Mutational analysis of a nanobody designed against a Klebsiella pneumoniae N-acetyltransferase

The target is the MSMEG_0567/Sll0786 family nitrogen starvation N-acetyltransferase of Klebsiella pneumoniae, possibly one domain of it.

Target sequence: MNDYAGYTIKWVTLPWEREQAYALRRQVFCREQGLFADDDRDEIDDHAHLLVALGCVAGWHDRVVGTVRIHQQSPGVWLGSRLAVDAAYRRQGQLGPTLIRLAVCSAHALGCEAFYAQVQQ

Starting nanobody, numbered sequentially along the chain: QVQLQESGGGLVQTGGSLRLSCKASGRNFTTLINAWSRQAPGKQREFVASIVTIGGRTYYSGSVKGRFTVSRDNAKETVYLQMNDLKPEDSAVYYCAALVQLYGGGRVDLKLYWGRGTQVTVSS

Predicted starting complex, target first:
């Protein structure tokens, strides 16, 4: 119906979703922002839970257009980090905040008492 | 909509064990997280334990770690809380929760559902 507006946010459940989330992070943090040379992966990715936004447009395959990860830093203290949004989805300005809101919701279901987000401008 | 039904509560002596169960029912949903919380009279509800459905990673409050074990049977849509070495301060109403993704409503419908609760009473 409204493929034009097109994304669905979910937890990563499939290997291709995870690989595309990492690819989007490389595009944003390595290529666009120059914060890392080739890869922004770190040890937190071994423990984190990953959310993705899957883009949906008429006649297009679903692809990851946004991602954020959450992990527990210490008992009850959770961090959201590595928020990345595909350039084509940045104009609306809603995907990033929506990912964070759902990350917070997810963390609270897992026992979060305090949530902190690291976001890039 | 999603409904959660707890069972397995009751009276047990200090040092004893109980196993709580919680079954989810409904249509057009996927469960992402199951959790247990508890509320004693006059206290705020507190987190007890949680499990992520994919991968099975678990989290526990410090007060129950090492004594309680959360687990899930994905085929039955049922989460369990095995409570061992029970203490009087574990007495509370225990609530099951599920963070679910609902389908058919648009981009995202991520919602947290709670059960009615089951009483656990640990006598001295």
């Amino acid at each position: 119906m409204n493929d034009y507006a097109g994304y669905t946010i979910k937890w990563v459940t499939l290997p291709w979703e995870r690989e595309q989330a990492y690819a989007l992070r490389r595009q944003v943090f390595c290529r666009e922002q120059g914060l890392f040379a080739d890869d922004d992966r770190d040890e937190i990715d071994d423990h984190a839970h990953l959310l993705v936004a899957l883009g949906c447009v008429a006649g297009w395959h679903d692809r990851v257009v946004g991602t954020v990860r959450i992990h527990q830093q210490s008992p009850g203290v959770w961090l959201g980090s590595r928020l990345a949004v595909d350039a084509a989805y940045r104009r609306q300005g809603q995907l990033g905040p929506t990912l964070i809101r759902l990350a917070v919701c997810s963390a609270h279901a897992l026992g979060c008492e305090a949530f902190y987000a690291q976001v890039q401008q | 909509q999603v409904q959660l039904q707890e069972s397995g509560g009751g009276l047990v002596q200090t040092g004893g064990s109980l196993r709580l169960s919680c079954k989810a029912s409904g249509r057009n949903f996927t469960t992402l997280i199951n959790a247990w919380s508890r509320q004693a009279p006059g206290k705020q509800r507190e987190f007890v334990a949680s499990i992520v459905t994919i991968g099975g990673r678990t989290y526990y409050s410090g007060s129950v770690k090492g004594r309680f074990t959360v687990s899930r049977d994905n085929a039955k849509e049922t989460v369990y809380l095995q409570m061992n070495d029970l203490k009087p301060e574990d007495s509370a109403v225990y609530y099951c929760a599920a963070l679910v993704q609902l389908y058919g409503g648009g981009r995202v419908d991520l919602k947290l559902y709670w059960g009615r609760g089951t009483q656990v009473t640990v006598s001295s």

All structures and effects on binding described here are computer predictions, not measurements.

1. L102I alters a CDR3 residue that makes no persistent contact with the target. Predicted binding is essentially unchanged, and the starting design remains the baseline. The isoleucine also makes no lasting contact, which probably explains why this exchange of isomers matters so little.

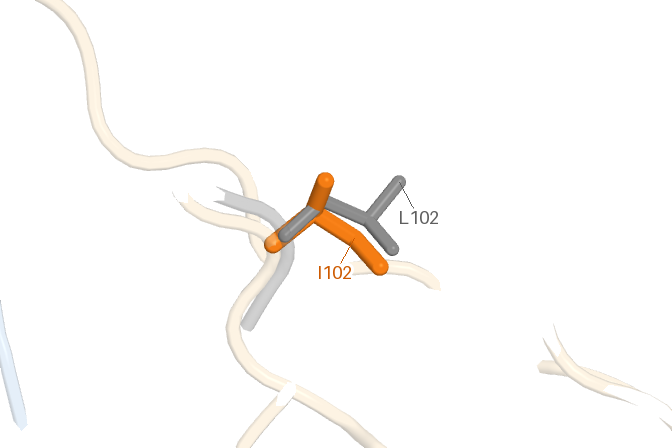
Binder mutation L102I, with no target residue near enough to draw; close-ups show old side chains in gray, new ones in orange and target residues in blue. Here and below, any dashes link polar atoms that lie close in one sampled model; a bond that most other predictions lack is treated as absent in the text.

2. I33L+R57L+L110E spans all three CDRs. Binder I33 rests against target W11, A109 and L110, binder R57 against target H47 and H49, and binder L110 against target L102. The combination is strongly disfavored by the calculation and is dropped. No reliable binding mode emerges. A charged glutamate beside a target leucine may be costly, but any of the mutations could be responsible.

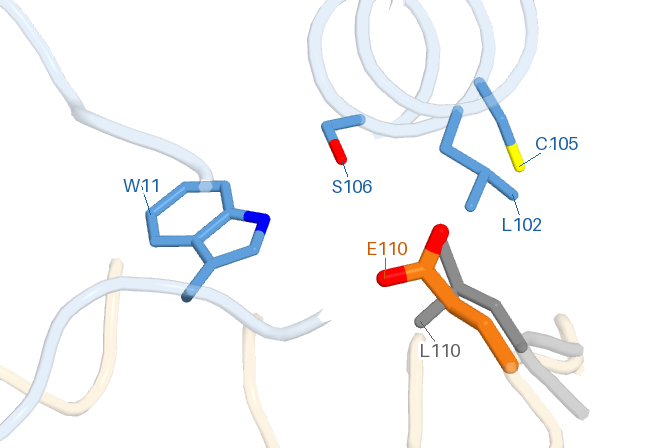
L110E, overlaid on the baseline pose, with target W11, L102, C105 and S106.

3. In L32A+T53S+G104R, only CDR1 residue L32 starts with a stable contact, to target W11; T53 in CDR2 and G104 in CDR3 have none. This variant is a better predicted binder and becomes the baseline. A32 still touches W11, while S53 and R104 form no lasting contacts. In CDR3, Q101 now reaches target W11 and V108 gains a backbone hydrogen bond with target T8. The smaller alanine may let that loop settle closer, although the three mutations are not tested separately.

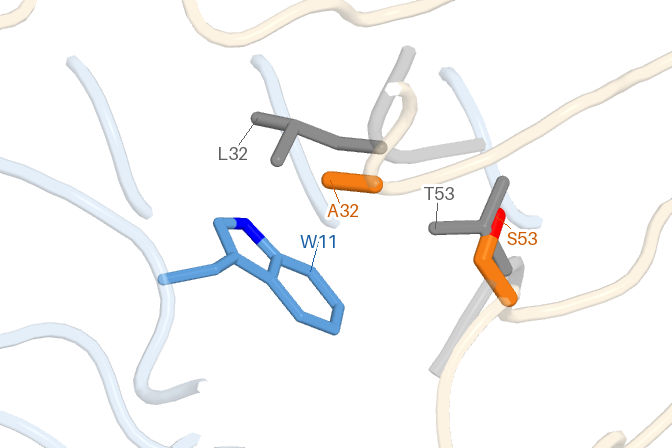
L32A and T53S with target W11.

4. S50G+Y59E+L99Y changes two CDR2 residues and one in CDR3. S50 lies against target L110 and hydrogen-bonds to its backbone. Y59 hydrogen-bonds to target H49 and contacts Q72, W78 and L110, and binder L99 touches target S106. Predicted binding is sharply reduced, so the baseline stands. The complex cannot be modelled with confidence. Removing both the serine hydroxyl and the tyrosine ring plausibly contributes, as may the added bulk at 99.

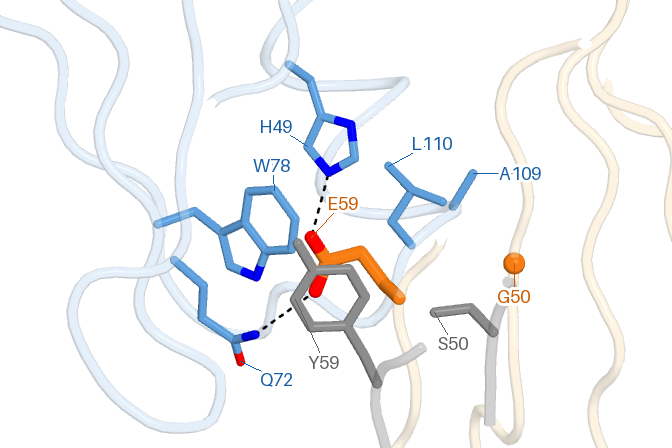
Y59E and S50G with target H49, Q72, W78, A109 and L110.

5. S50L changes only the serine that bonds to the backbone of target L110. It is predicted to diminish binding greatly and is not kept. No dependable pose is found. Although the neighboring target side chain is hydrophobic, leucine cannot replace the hydroxyl's hydrogen bond and probably needs more room than is available.

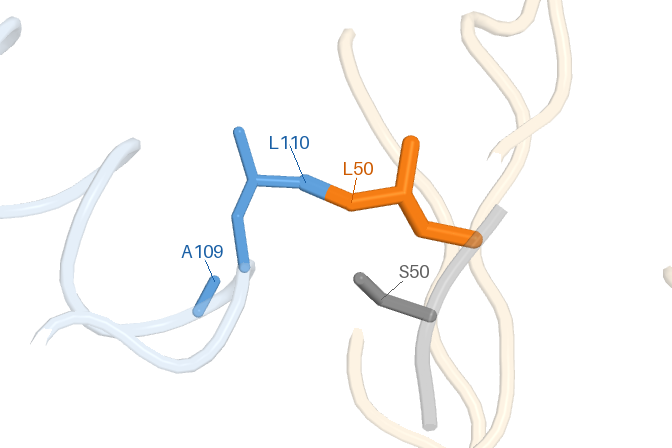
S50L with target A109 and L110.

6. L110Y replaces the binder's CDR3 leucine, which in the baseline touches target W11 and L102. The variant is a much poorer predicted binder and is set aside. Its position on the target is uncertain. A rigid ring with a polar tip may not fit the nonpolar space that leucine occupies.

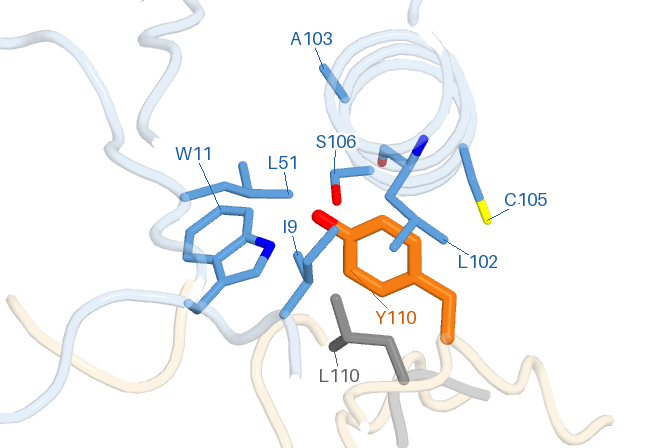
L110Y, overlaid on the baseline pose, with target residues including I9, W11, L51 and L102.

7. Q101N shortens a CDR3 side chain that contacts target K10 and W11 and hydrogen-bonds to the W11 backbone. The mutation is predicted to boost binding and joins the baseline. N101 keeps all of these interactions. Binder Y103 gains a hydrogen bond to target K10, and binder R107 meets target T8. In exchange, binder R57 loses target H49, binder L110 loses its firm contact with target W11, and the V108 bond to target T8 disappears. The shorter amide may seat CDR3 more favorably along this target strand.

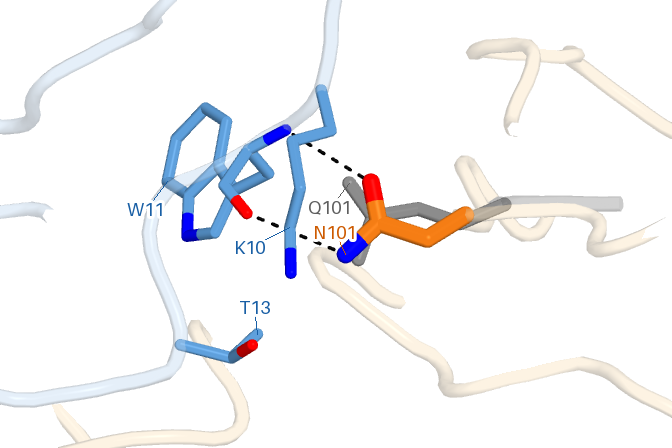
Q101N with target K10, W11 and T13.

8. S50G+V108K+L110V involves the serine bonded to target L110, a CDR3 valine resting on target K10, and binder L110, which now only grazes target I9, W11, L51, L102 and S106. The calculation strongly disfavors the set, and it is not adopted. G50 lacks the hydrogen bond and hardly reaches target L110. K108 contacts target T8 and I9, and V110 contacts target L102. Binder R57 regains target H49 and bonds to the H47 backbone, but the N101 packing with W11, the Y103 bond to K10 and the R107 contact with T8 are lost. Repulsion between binder K108 and target K10 could be disturbing the loop, in addition to the loss at 50.

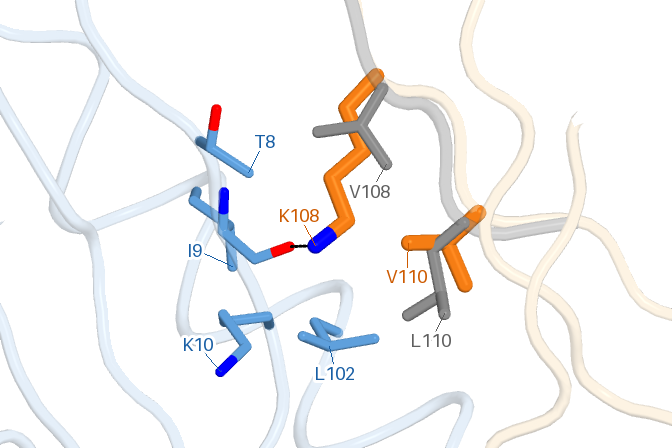
V108K and L110V with target T8, I9, K10 and L102, the baseline binder overlaid on the variant's pose.

9. N101P replaces the asparagine that lies on target K10 and W11 and bonds to the W11 backbone. Predicted binding is severely reduced, and N101 stays. No credible pose results. Proline lacks the side-chain amide shared by glutamine and asparagine, and its ring may also distort CDR3.

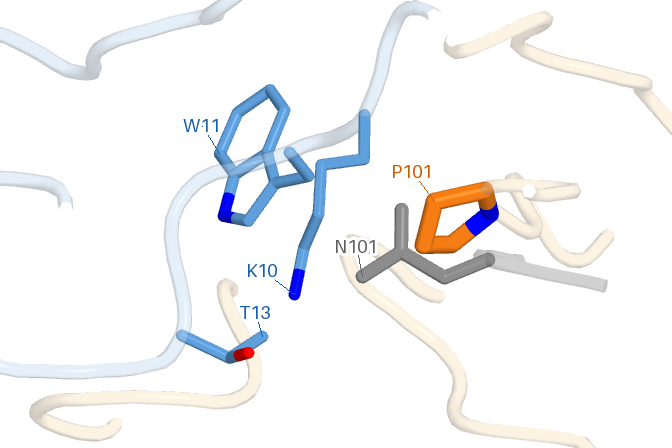
N101P, overlaid on the baseline pose, with target K10, W11 and T13.

10. I33H+S50M+R57I alters the isoleucine that now contacts target W11, S106, A109 and L110, the serine bonded to target L110, and the arginine against target H47. The variant is a far poorer predicted binder and is discarded. The model finds no convincing arrangement. Histidine brings polarity to a largely nonpolar patch, and methionine, like leucine in step 5, adds bulk without a hydroxyl; their effects cannot be separated from that of R57I.

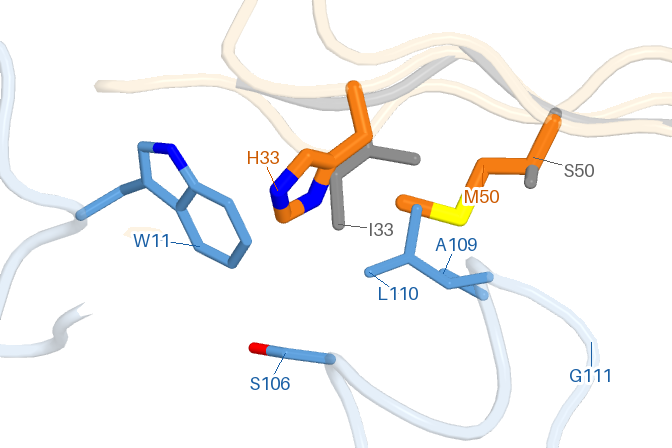
I33H and S50M, overlaid on the baseline pose, with target W11, S106, A109, L110 and G111.

11. S50R puts a long, charged side chain in place of the serine at target L110. It is heavily disfavored by the calculation, leaving the baseline as it is. The nanobody shifts, with R50 hydrogen-bonding to target Q72 and lying against W78. Binder I33 trades target A109 for H49, binder I54 meets target L14 and P15, and framework F47 leaves target L110 and G111. The new contacts apparently do not make up for displacement from the end of the target helix.

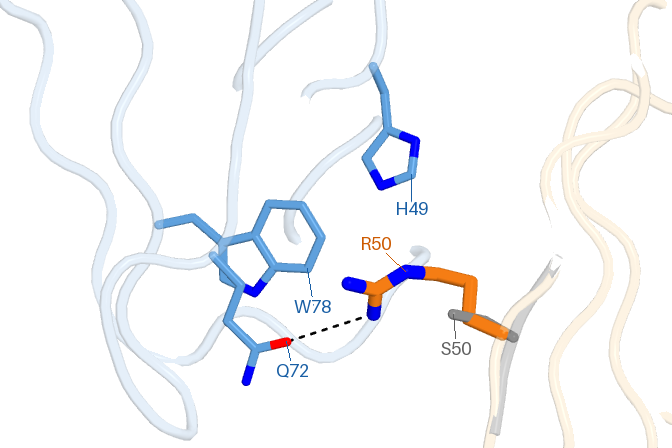
S50R with target H49, Q72 and W78, the baseline binder overlaid on the variant's pose.

12. L112P changes a CDR3 residue with no sustained target contact. It is predicted to diminish binding substantially and is not retained. No pose is well supported. Lost contacts do not explain this, but proline may constrain the backbone in a way that misplaces the rest of the loop.

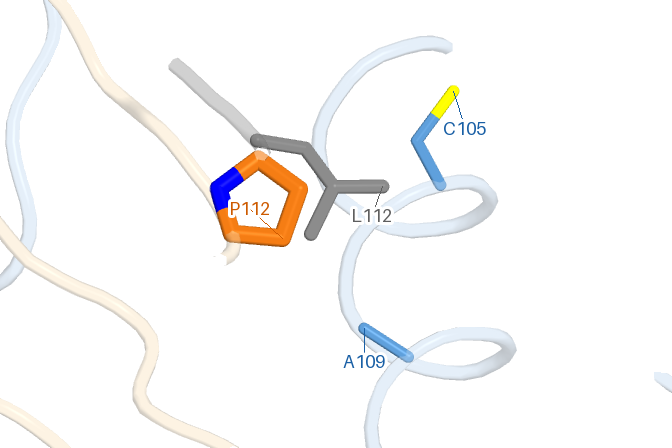
L112P with target C105 and A109.

13. V108L slightly enlarges the CDR3 side chain that rests on target K10. Predicted binding is greatly reduced, so valine is kept. The variant has no reliable placement. As lysine in step 8 is also longer and lacks a β-branch, the compact shape of valine may be what suits this position beside the target strand.

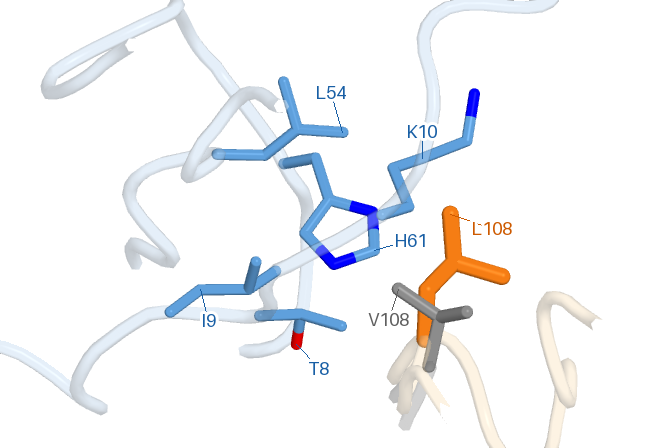
V108L with target T8, I9, K10, L54 and H61.

14. S50T adds a methyl group to the serine that bonds to the target L110 backbone, preserving the hydroxyl. The result is a much poorer predicted binder, and the baseline is unchanged. The docking is uncertain. A hydroxyl alone therefore seems insufficient, perhaps because the methyl crowds the site or turns the hydroxyl away from its partner.

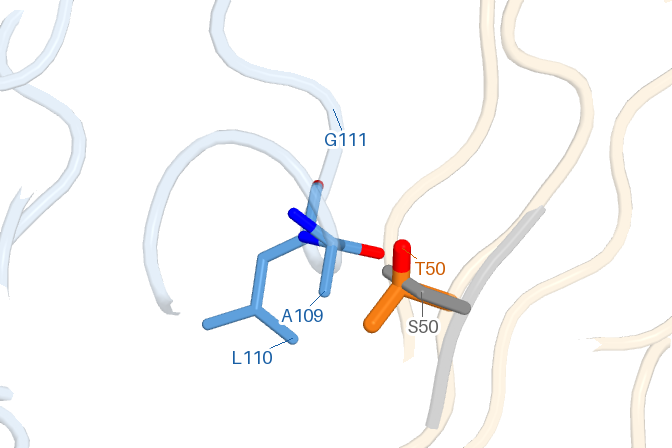
S50T, overlaid on the baseline pose, with target A109, L110 and G111.

15. S50W+R57S+Y59L changes three CDR2 residues: S50 at target L110, R57 at target H47, and Y59 at target H49, Q72, W78 and L110. The calculation strongly disfavors the combination, which is not carried forward. In a shifted pose, W50 takes over target H49, Q72 and W78, S57 still touches H47, and L59 has no stable partner. Binder L99 gains target W11 and binder L112 gains target A109, but I33 loses target A109 and L110, and F47 loses G111. As in step 11, a large residue at 50 may be pushing the nanobody off the helix end.

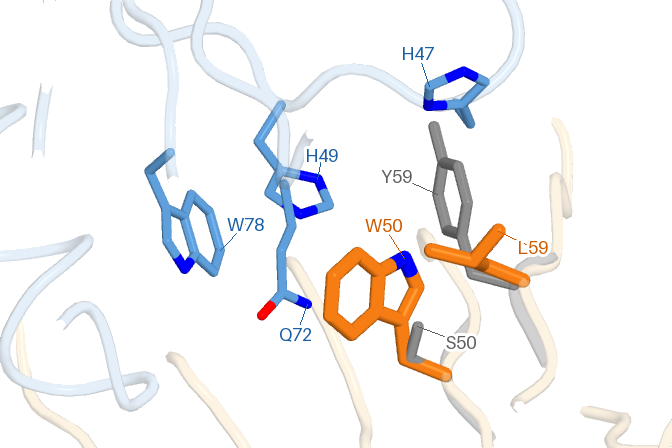
S50W and Y59L with target H47, H49, Q72 and W78, the baseline binder overlaid on the variant's pose.

16. Y59M changes only the tyrosine that bonds to target H49 and contacts Q72, W78 and L110. It is predicted to diminish binding sharply, and tyrosine remains. No trustworthy complex is obtained. Methionine is hydrophobic but has neither the hydroxyl nor the flat ring, and either or both may be needed here.

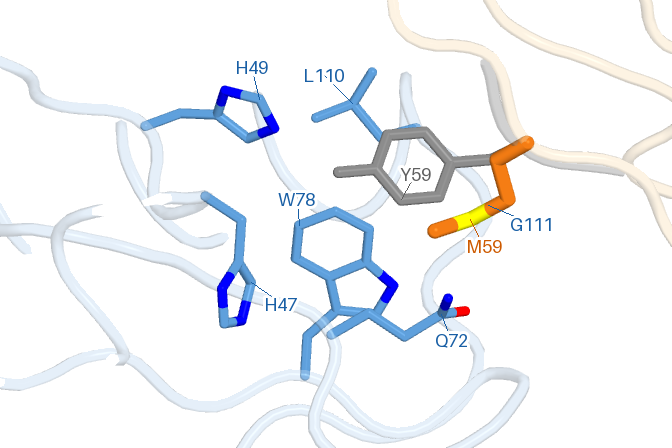
Y59M, overlaid on the baseline pose, with target residues including H49, Q72, W78 and L110.

17. I33V+S50W+R107T affects the isoleucine against target W11, S106, A109 and L110, the serine at target L110, and the CDR3 arginine against target T8. Predicted binding is greatly reduced, and the mutations are dropped. No binding mode is clearly established. Given the single mutations at 50, tryptophan could suffice to explain this, so little can be inferred about I33V or R107T.

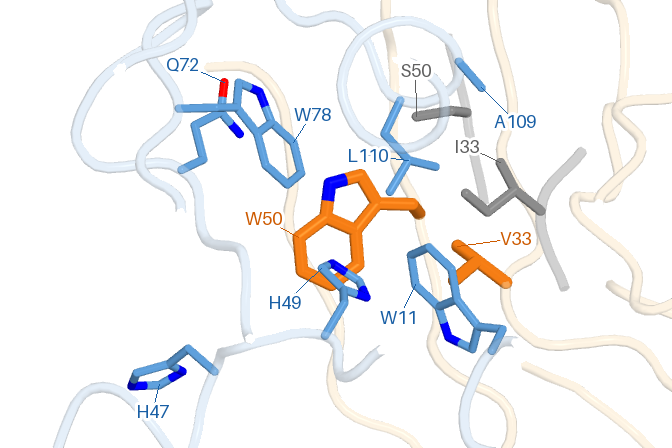
I33V and S50W with target residues including W11, H49, W78, A109 and L110.

18. V52H replaces a CDR2 valine lying among target W11, H49 and L110. The variant is a far poorer predicted binder and is not kept. The nanobody moves, and H52 contacts target H47 and hydrogen-bonds to H49 and the A48 backbone. Binder T30, I33 and I54 pick up target T13, H49 and V12, respectively, while I33 loses target W11, A109 and L110. The larger, polar ring seems to gain its hydrogen bonds at the expense of the central hydrophobic packing.

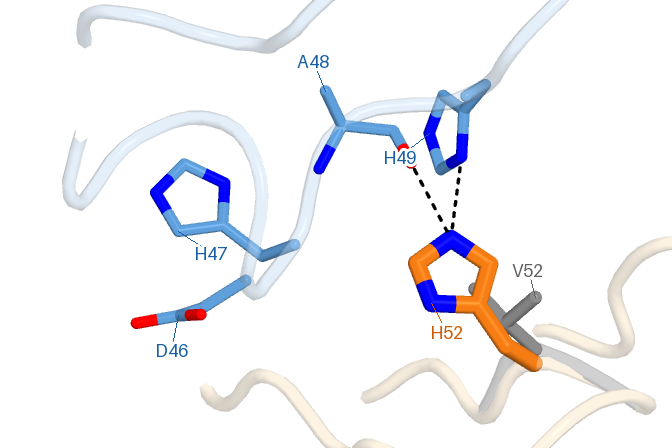
V52H with target D46, H47, A48 and H49, the baseline binder overlaid on the variant's pose.

The best design is the baseline from step 7, carrying L32A+T53S+G104R+Q101N. It is a far better predicted binder than the starting nanobody, and its interface is modelled with confidence.

Final sequence: QVQLQESGGGLVQTGGSLRLSCKASGRNFTTAINAWSRQAPGKQREFVASIVSIGGRTYYSGSVKGRFTVSRDNAKETVYLQMNDLKPEDSAVYYCAALVNLYRGGRVDLKLYWGRGTQVTVSS

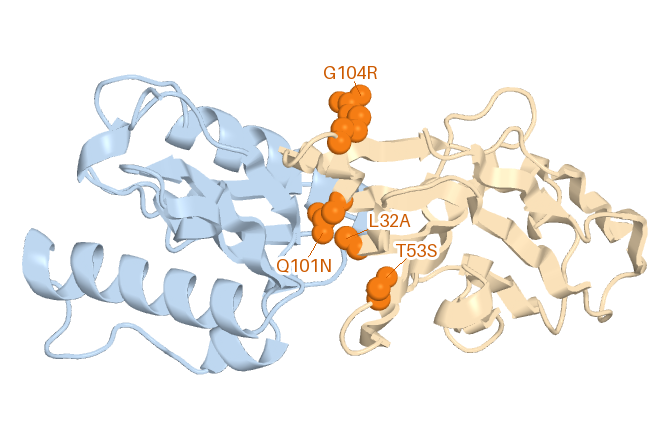
The final complex, with the target in pale blue, the binder in pale orange and side chains that differ from the start as orange spheres.

For this target, the predictions favor close nonpolar packing on W11 and the helix end around A109 and L110, supplied by binder I33, V52 and F47, with alanine sufficient at 32. They favor serine at binder position 50, whose small hydroxyl side chain bonds to the target L110 backbone, and tyrosine at 59, which bonds to target H49 and covers Q72 and W78. Along the target strand from T8 to W11, they favor a short amide at binder 101 and a compact valine at 108, with Y103 and R107 adding contacts.

The predictions argue against any tested replacement of binder S50, even threonine, and against methionine at 59, histidine at 52, leucine at 108, tyrosine at 110 and proline at 101 or 112. New hydrogen bonds are not expected to help when they come with a shift away from the target's helix end.